Minibinder design against Neorickettsia ribose 5-phosphate isomerase B

The binder covers a surface formed mainly by two helices of ribose 5-phosphate isomerase B from Neorickettsia, where nonpolar side chains lie beside charged ones. All structures and outcomes here are computed rather than measured, and real binding may differ.

Target sequence: MRVSIGADHAGFALKAVLIDFFKARGCSPVDRGAYCSDVSDYPDFAKSVSLDVLDGRVDFGILICGSGIGMSITANRYKKIRAALCYDVRAAKMAREHNDANVLCLAGRALTVSRCLEIVEVFVSSEFSCEERHKKRIEKIDVGGE

Starting binder: MSRTERMLRIVTRMIAIVRPMMRYQDRRNAGDGDGNFGYDPVQIALIRMYLFLLRIRYRLQQALA

Predicted structure:
Amino acid sequence: MRVSIGADHAGFALKAVLIDFFKARGCSPVDRGAYCSDVSDYPDFAKSVSLDVLDGRVDFGILICGSGIGMSITANRYKKIRAALCYDVRAAKMAREHNDANVLCLAGRALTVSRCLEIVEVFVSSEFSCEERHKKRIEKIDVGGE
Amino acid sequence: MSRTERMLRIVTRMIAIVRPMMRYQDRRNAGDGDGNFGYDPVQIALIRMYLFLLRIRYRLQQALA
């Protein structure tokens, strides 16, 4: 399993924990920054991670900012990105099973480390159900906003 | 049961103990508002222990594969 991770300053510490979490599971995640805790602009990291997903370099992206909202908005501007902002494990499971989400967004200032680890674990271990009603709805996402 | 299998069971149980301790410590710190790791050396130590145990479990799982 291949993962790309990006965060602004509000998610910097959580990103470091997630990198160690994936390494402890035998993975080598791609770290797209930020690389320090200085104030930074979340859209730059959303772009880098989204491109890693679209170019097939990784299976999933993870994006962290203060609330996760800005990361979700920005990542969803990239066609074929399905970024899910998840505050609990049920949202993470549903995002994978029903929406085939390929990017997870996390709130670095609203969630505890233990909750984030549970959310990430559920997100990366859940599979898309492949039901026809969900496939049809996903196709409509890509034609929306034209 | 092999020594490696026994060790894997022990490490798995230790992970099951440490994870709730991390959640409890997070709840104690929630009054601070931000969940900043720099505030709480106990939480930092628990996270490091948890990640170390995950690494050991992975190595034991590979040895049994």

The binder has two helices joined by a loop. In helix 1, Arg19 and Arg23 form salt bridges with target Glu121 and Glu118, while Asp26 hydrogen-bonds to target Thr112 and the nearby backbone. Loop residue Phe37 touches target Ala13 and Val113, and helix 2 lays Ile47, Tyr50, Leu51, Leu54, Arg55 and Tyr58 against the surface. Residues are the binder's unless marked as the target's.

1. Judged against the starting design, the first incumbent, phenylalanine in place of Leu54, tyrosine in place of Arg55 and serine in place of Tyr58 confer greatly diminished predicted binding. The original helix 2 residues cover target Phe21, Ala24, Arg25 and Gly26. The variant cannot be placed reliably, so no single edit can be blamed.

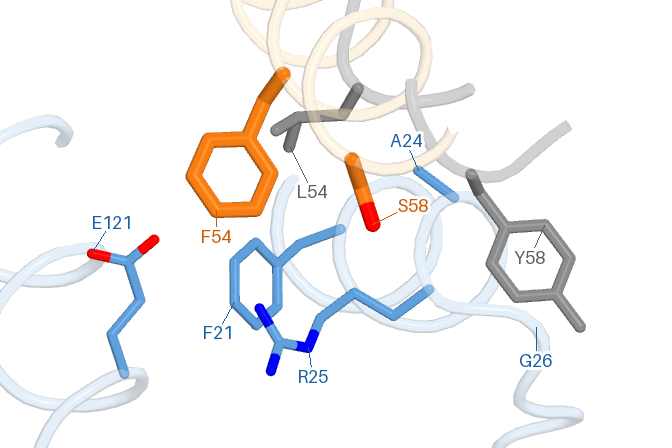
Phe54 and Ser58 (orange) replace leucine and tyrosine (gray) near target Phe21, Ala24 and Arg25 (blue). Each close-up shows one of several predicted models, with close polar atoms joined by dashes; the text counts only contacts that most of the models share.

2. With alanine in place of Gly35, the binder is expected to bind about as before. Neither residue makes lasting contact from this loop position, so the added methyl group apparently has nothing to rest on.

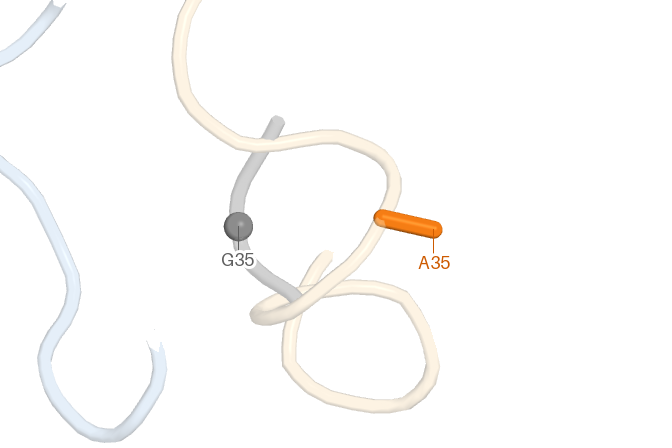
Alanine in place of Gly35, with the old binder overlaid on the new pose.

3. The variant with alanine in place of Asp34, tyrosine in place of Leu51 and histidine in place of Tyr58 falls far short of the incumbent in modelled binding. Beforehand, Asp34 only grazes target Arg109, Leu51 lies against target Asp20 and Phe21, and Tyr58 covers target Arg25 and Gly26. The new contacts are uncertain.

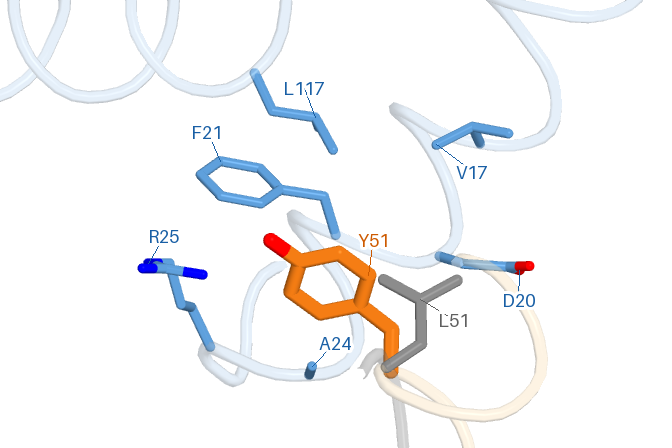
Tyrosine in place of Leu51, near target Asp20, Phe21 and Arg25.

4. The binder with serine in place of Asp26, lysine in place of Arg57 and isoleucine in place of Tyr58 is predicted to bind far less avidly than the incumbent. No dependable arrangement emerges. Serine may be too short for aspartate's hydrogen bonds, but the ring at position 58 goes too; Arg57 has no lasting contact to lose.

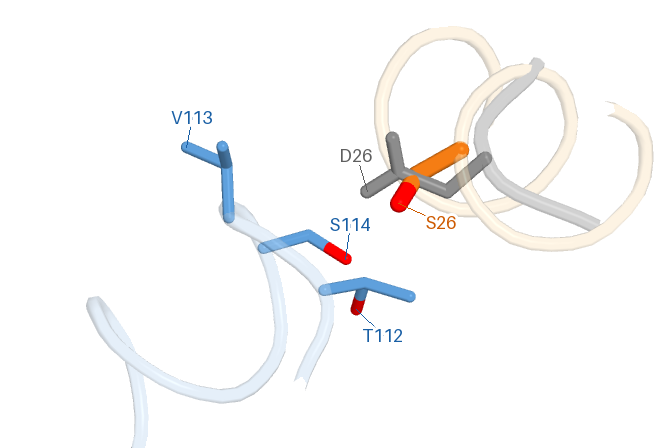
Serine in place of Asp26, overlaid on the earlier pose beside target Thr112, Val113 and Ser114.

5. For tyrosine in place of Leu51 alone, the model expects binding to fall sharply. The binder no longer settles convincingly, suggesting that leucine's space against target Asp20 and Phe21 cannot take a bulky phenol ring. This edit could suffice to explain variant 3.

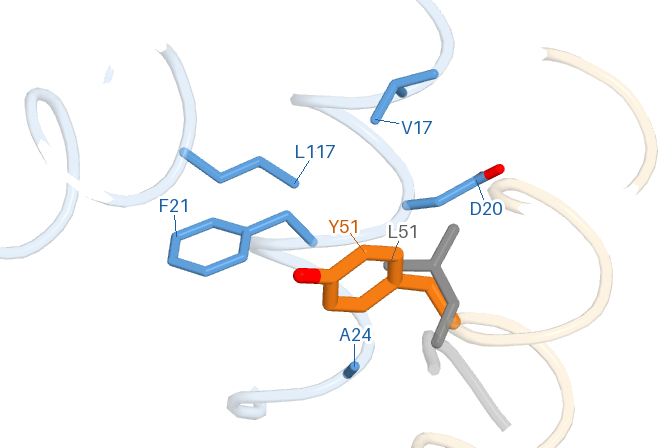
Tyrosine in place of Leu51, among target Val17, Asp20, Phe21 and Leu117.

6. In the prediction, valine in place of Phe37, tyrosine in place of Leu51 and histidine in place of Tyr58 render the binder much less sticky. Its position becomes uncertain. The ring that meets target Ala13 and Val113 is gone, but with Tyr51 present, little can be learned about the other two edits.

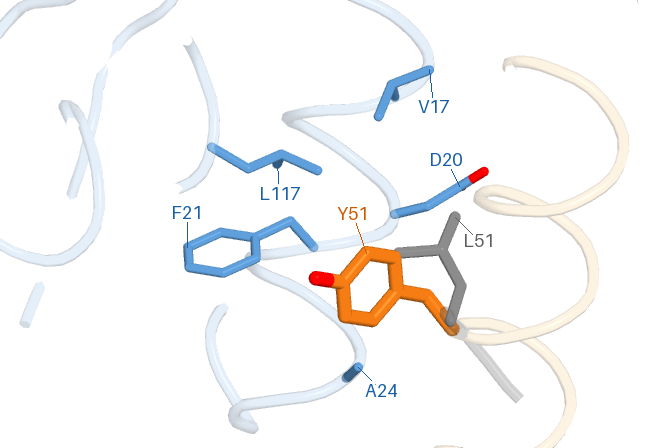
Tyrosine in place of Leu51, beside target Asp20, Phe21 and Ala24.

7. Judged against the incumbent, histidine in place of Arg19, glutamine in place of Arg23 and phenylalanine in place of Tyr58 confer much weaker predicted binding. There is no trustworthy complex to inspect. Removing both positive charges opposite target Glu121 and Glu118 is a plausible cause, though the hydroxyl at position 58 is also lost.

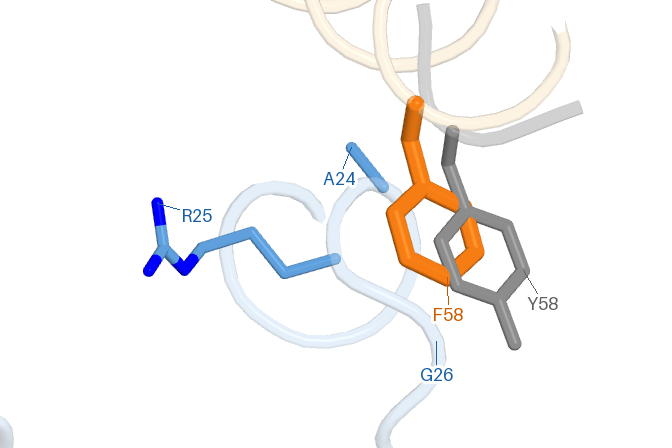
Phenylalanine in place of Tyr58, near target Ala24, Arg25 and Gly26.

8. With lysine in place of Arg19, the binder is expected to bind much as before. Lysine keeps the salt bridge with target Glu121, so either positive side chain seems to serve. Phe37 loses its contact with target Ala13 at no evident cost.

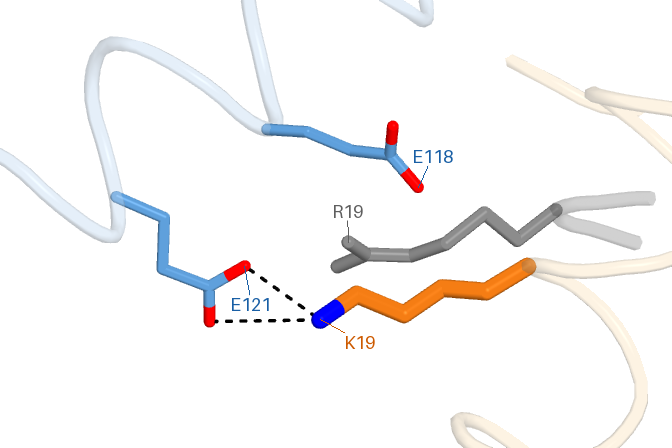
Lysine in place of Arg19, near target Glu118 and Glu121.

9. The variant with alanine in place of Asp34, leucine in place of Gly38 and arginine in place of Pro41 far outperforms the incumbent in predicted binding. Where aspartate only brushes target Arg109, Ala34 nestles against target Leu14 and Gly108 and forms backbone-to-backbone hydrogen bonds with target Gly108 and Leu111. A small, uncharged residue probably lets the loop approach closely. Leu38 adds contact with target Ala13, while position 41 still has no steady partner. No edit is isolated, and all three pass into the new incumbent.

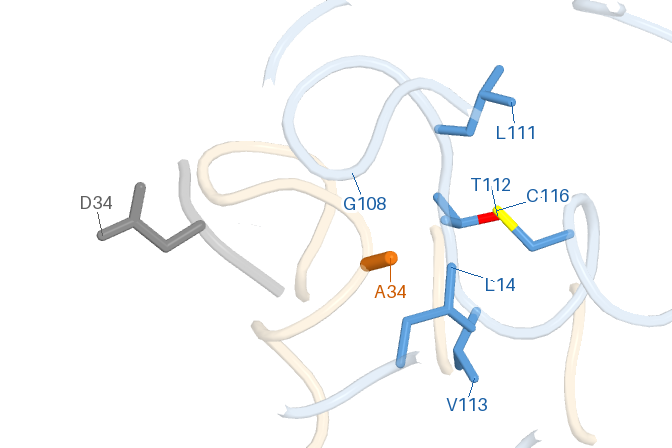
Alanine in place of Asp34 near target Leu14, Gly108 and Leu111, with the old binder overlaid on the new pose.

10. The binder with glutamate in place of Asp26 is predicted to bind less avidly than the incumbent. The longer acid keeps the hydrogen bonds to target Thr112 and Ser114 and adds packing on the latter. Elsewhere, Tyr50 leaves target Phe21, while contacts appear with target Val113 and Val17. These changes do not clearly explain the decline.

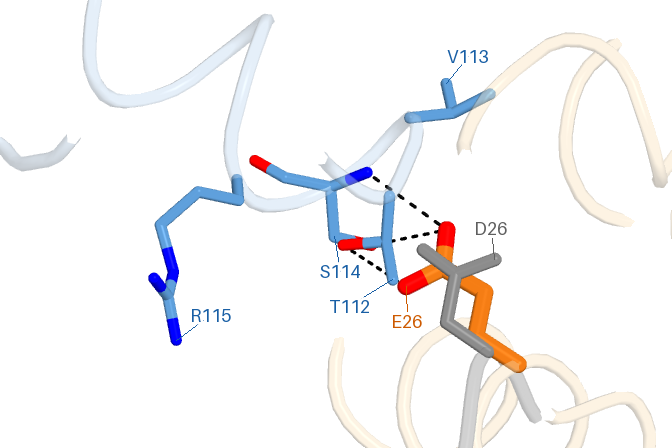
Glutamate in place of Asp26, beside target Thr112 and Ser114.

11. For leucine in place of Asp32, threonine in place of Gly33 and histidine in place of Tyr58, the model expects binding to rise. Where glycine only skims the surface, Thr33 hydrogen-bonds to the backbone of target Gly108 and leans on target Arg109. Gly35 also gains a backbone bond to target Gly108, and Ile47 reaches target Val17. Leu32 makes scant contact and His58 keeps tyrosine's partners, so a better anchored loop is the likeliest explanation. All three edits are carried forward.

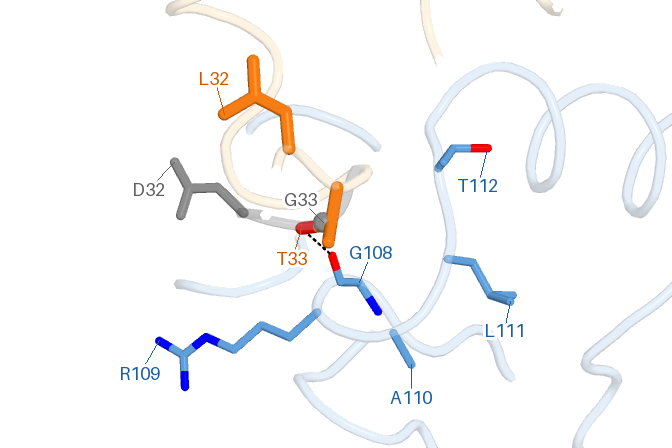
Threonine in place of Gly33 and leucine in place of Asp32, near target Gly108, Arg109 and Thr112.

12. As modelled, histidine in place of Arg19, methionine in place of Arg23 and isoleucine in place of Tyr50 render the binder far less sticky. As in variant 7, both partners of the target glutamates are removed and no reliable placement remains. Losing the Tyr50 ring against target Phe21 may contribute.

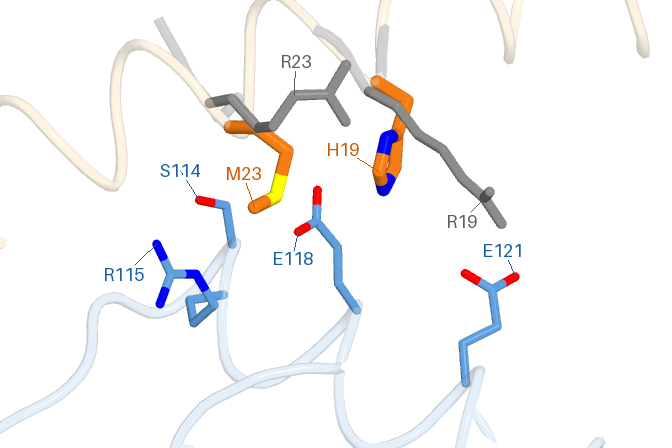
Methionine in place of Arg23 and histidine in place of Arg19, overlaid on the earlier pose near target Glu118 and Glu121.

13. Judged against the incumbent, tyrosine in place of Arg23, valine in place of Gly35 and aspartate in place of Arg57 confer greatly diminished computed binding. Tyr23 trades the salt bridge with target Glu118 for a hydrogen bond to target Glu121, and Ile47 and Tyr50 lose target Val17 and Phe21. These losses may outweigh Val35's new packing on target Ala10 and Arg109 and the removal of a positive charge near target Arg25.

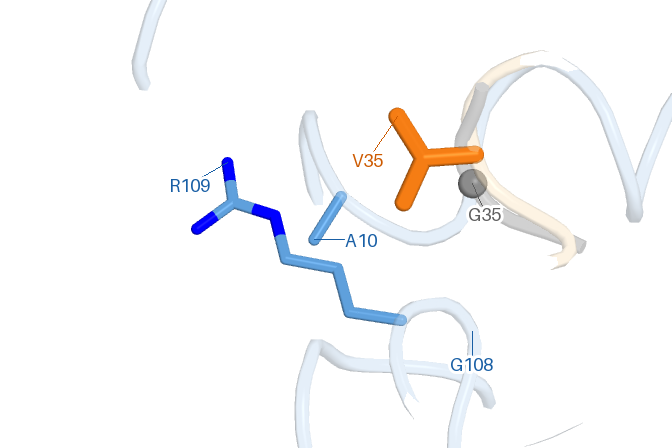
Valine in place of Gly35, near target Ala10, Gly108 and Arg109.

14. With alanine in place of Gly35, the binder is expected to bind tighter. Ala35 keeps the backbone bond to target Gly108 and adds packing on target Ala10 and Arg109. The same edit makes no difference in variant 2, presumably because the methyl group helps only once the loop lies against the target. This variant becomes the incumbent.

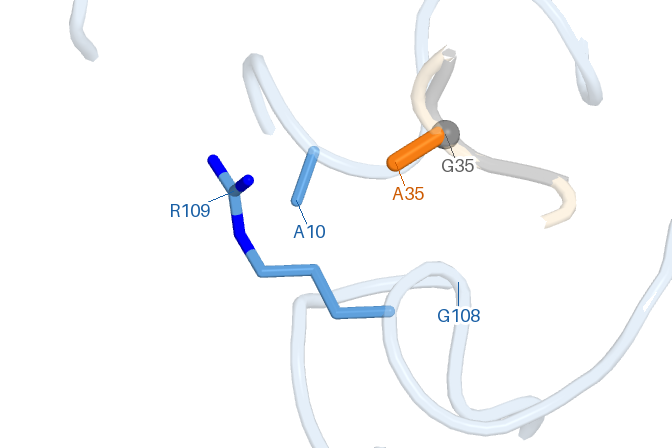
Alanine in place of Gly35, near target Ala10, Gly108 and Arg109.

15. The variant with serine in place of Asp26, valine in place of Phe37 and glutamate in place of Gln43 greatly underperforms the incumbent in predicted binding. Ser26 loses the hydrogen bonds to target Thr112 and Ser114, Val37 no longer reaches target Ala13 and Val17, and Glu43 in helix 2 nearly loses touch with target Val113. Any of these could contribute.

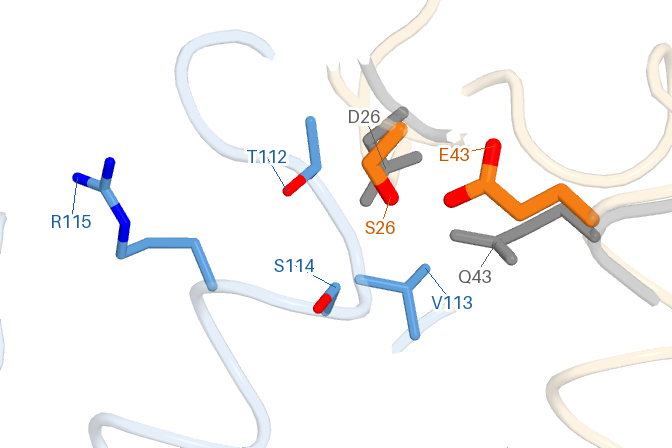
Serine in place of Asp26 and glutamate in place of Gln43, near target Thr112, Val113 and Ser114.

16. The binder with lysine in place of Arg19, glutamate in place of Asp26 and valine in place of Phe37 is predicted to bind about as avidly as the incumbent, which is retained. Val37 sheds the same contacts as before and Lys19 loses the bridge to target Glu121, but Glu26 keeps the hydrogen bonds. This points toward Ser26 or Glu43 as the trouble in variant 15. Why Glu26 is costly alone yet tolerated here is unclear.

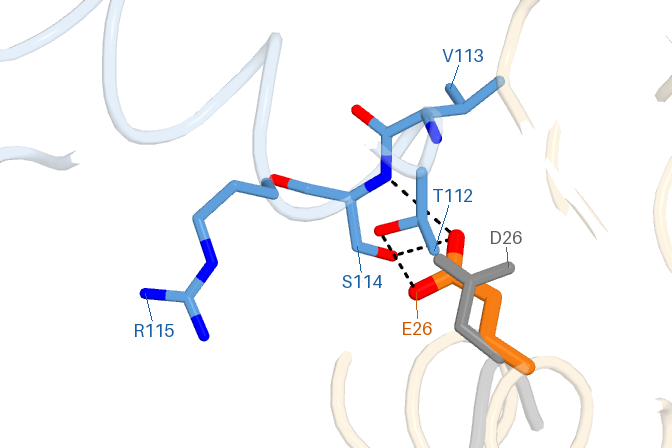
Glutamate in place of Asp26, beside target Thr112, Val113 and Ser114.

17. For leucine in place of Thr33, isoleucine in place of Leu54 and glutamine in place of Arg57, the model expects binding to fall steeply. The binder shifts: Leu33 loses threonine's contacts, Ala34 leaves target Leu14 and Gly108, and Ile54 moves from target Phe21 to target Ala24 and Arg25. Losing the threonine hydroxyl may loosen the loop, and isoleucine's branching may fit poorly. Removing the charge near target Arg25 does not compensate.

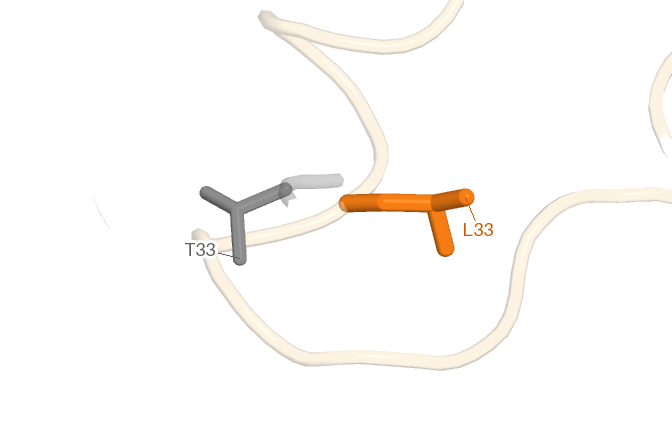
Leucine in place of Thr33, with the old binder overlaid on the new pose.

The best design overall is variant 14, which has a confidently modelled interface and is predicted to bind far better than the start. It carries Leu32, Thr33, Ala34, Ala35, Leu38, Arg41 and His58.

Final binder: MSRTERMLRIVTRMIAIVRPMMRYQDRRNAGLTAANFLYDRVQIALIRMYLFLLRIRHRLQQALA

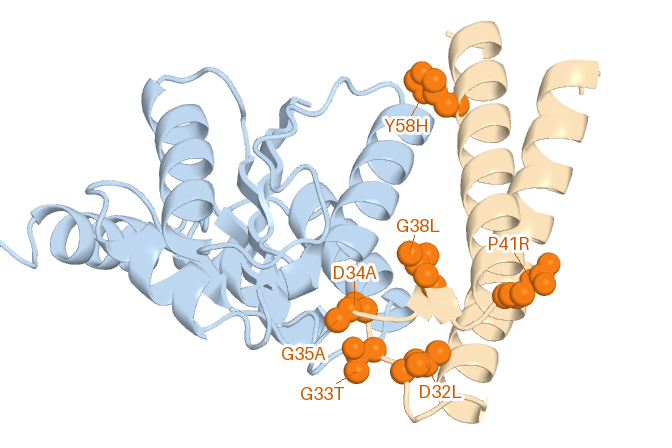
The final complex, with the target pale blue, the binder pale orange and the side chains that differ from the start as orange spheres.

The predictions favor a loop that lies close enough to hydrogen-bond with the backbone of target Gly108 and Leu111, with threonine at binder position 33, alanines at 34 and 35, and nonpolar residues at 37 and 38. In helix 1, they favor an acid at 26, preferably aspartate, for target Thr112 and Ser114, and positive side chains facing the target glutamates: arginine at 23, and arginine or lysine at 19. In helix 2, they favor leucines at 51 and 54 against target Phe21, and accept tyrosine or histidine at 58. The clearest thing to avoid is tyrosine at 51. On the weaker evidence of combined edits, the predictions also disfavor serine at 26, leucine at 33 and removing both positive charges at 19 and 23.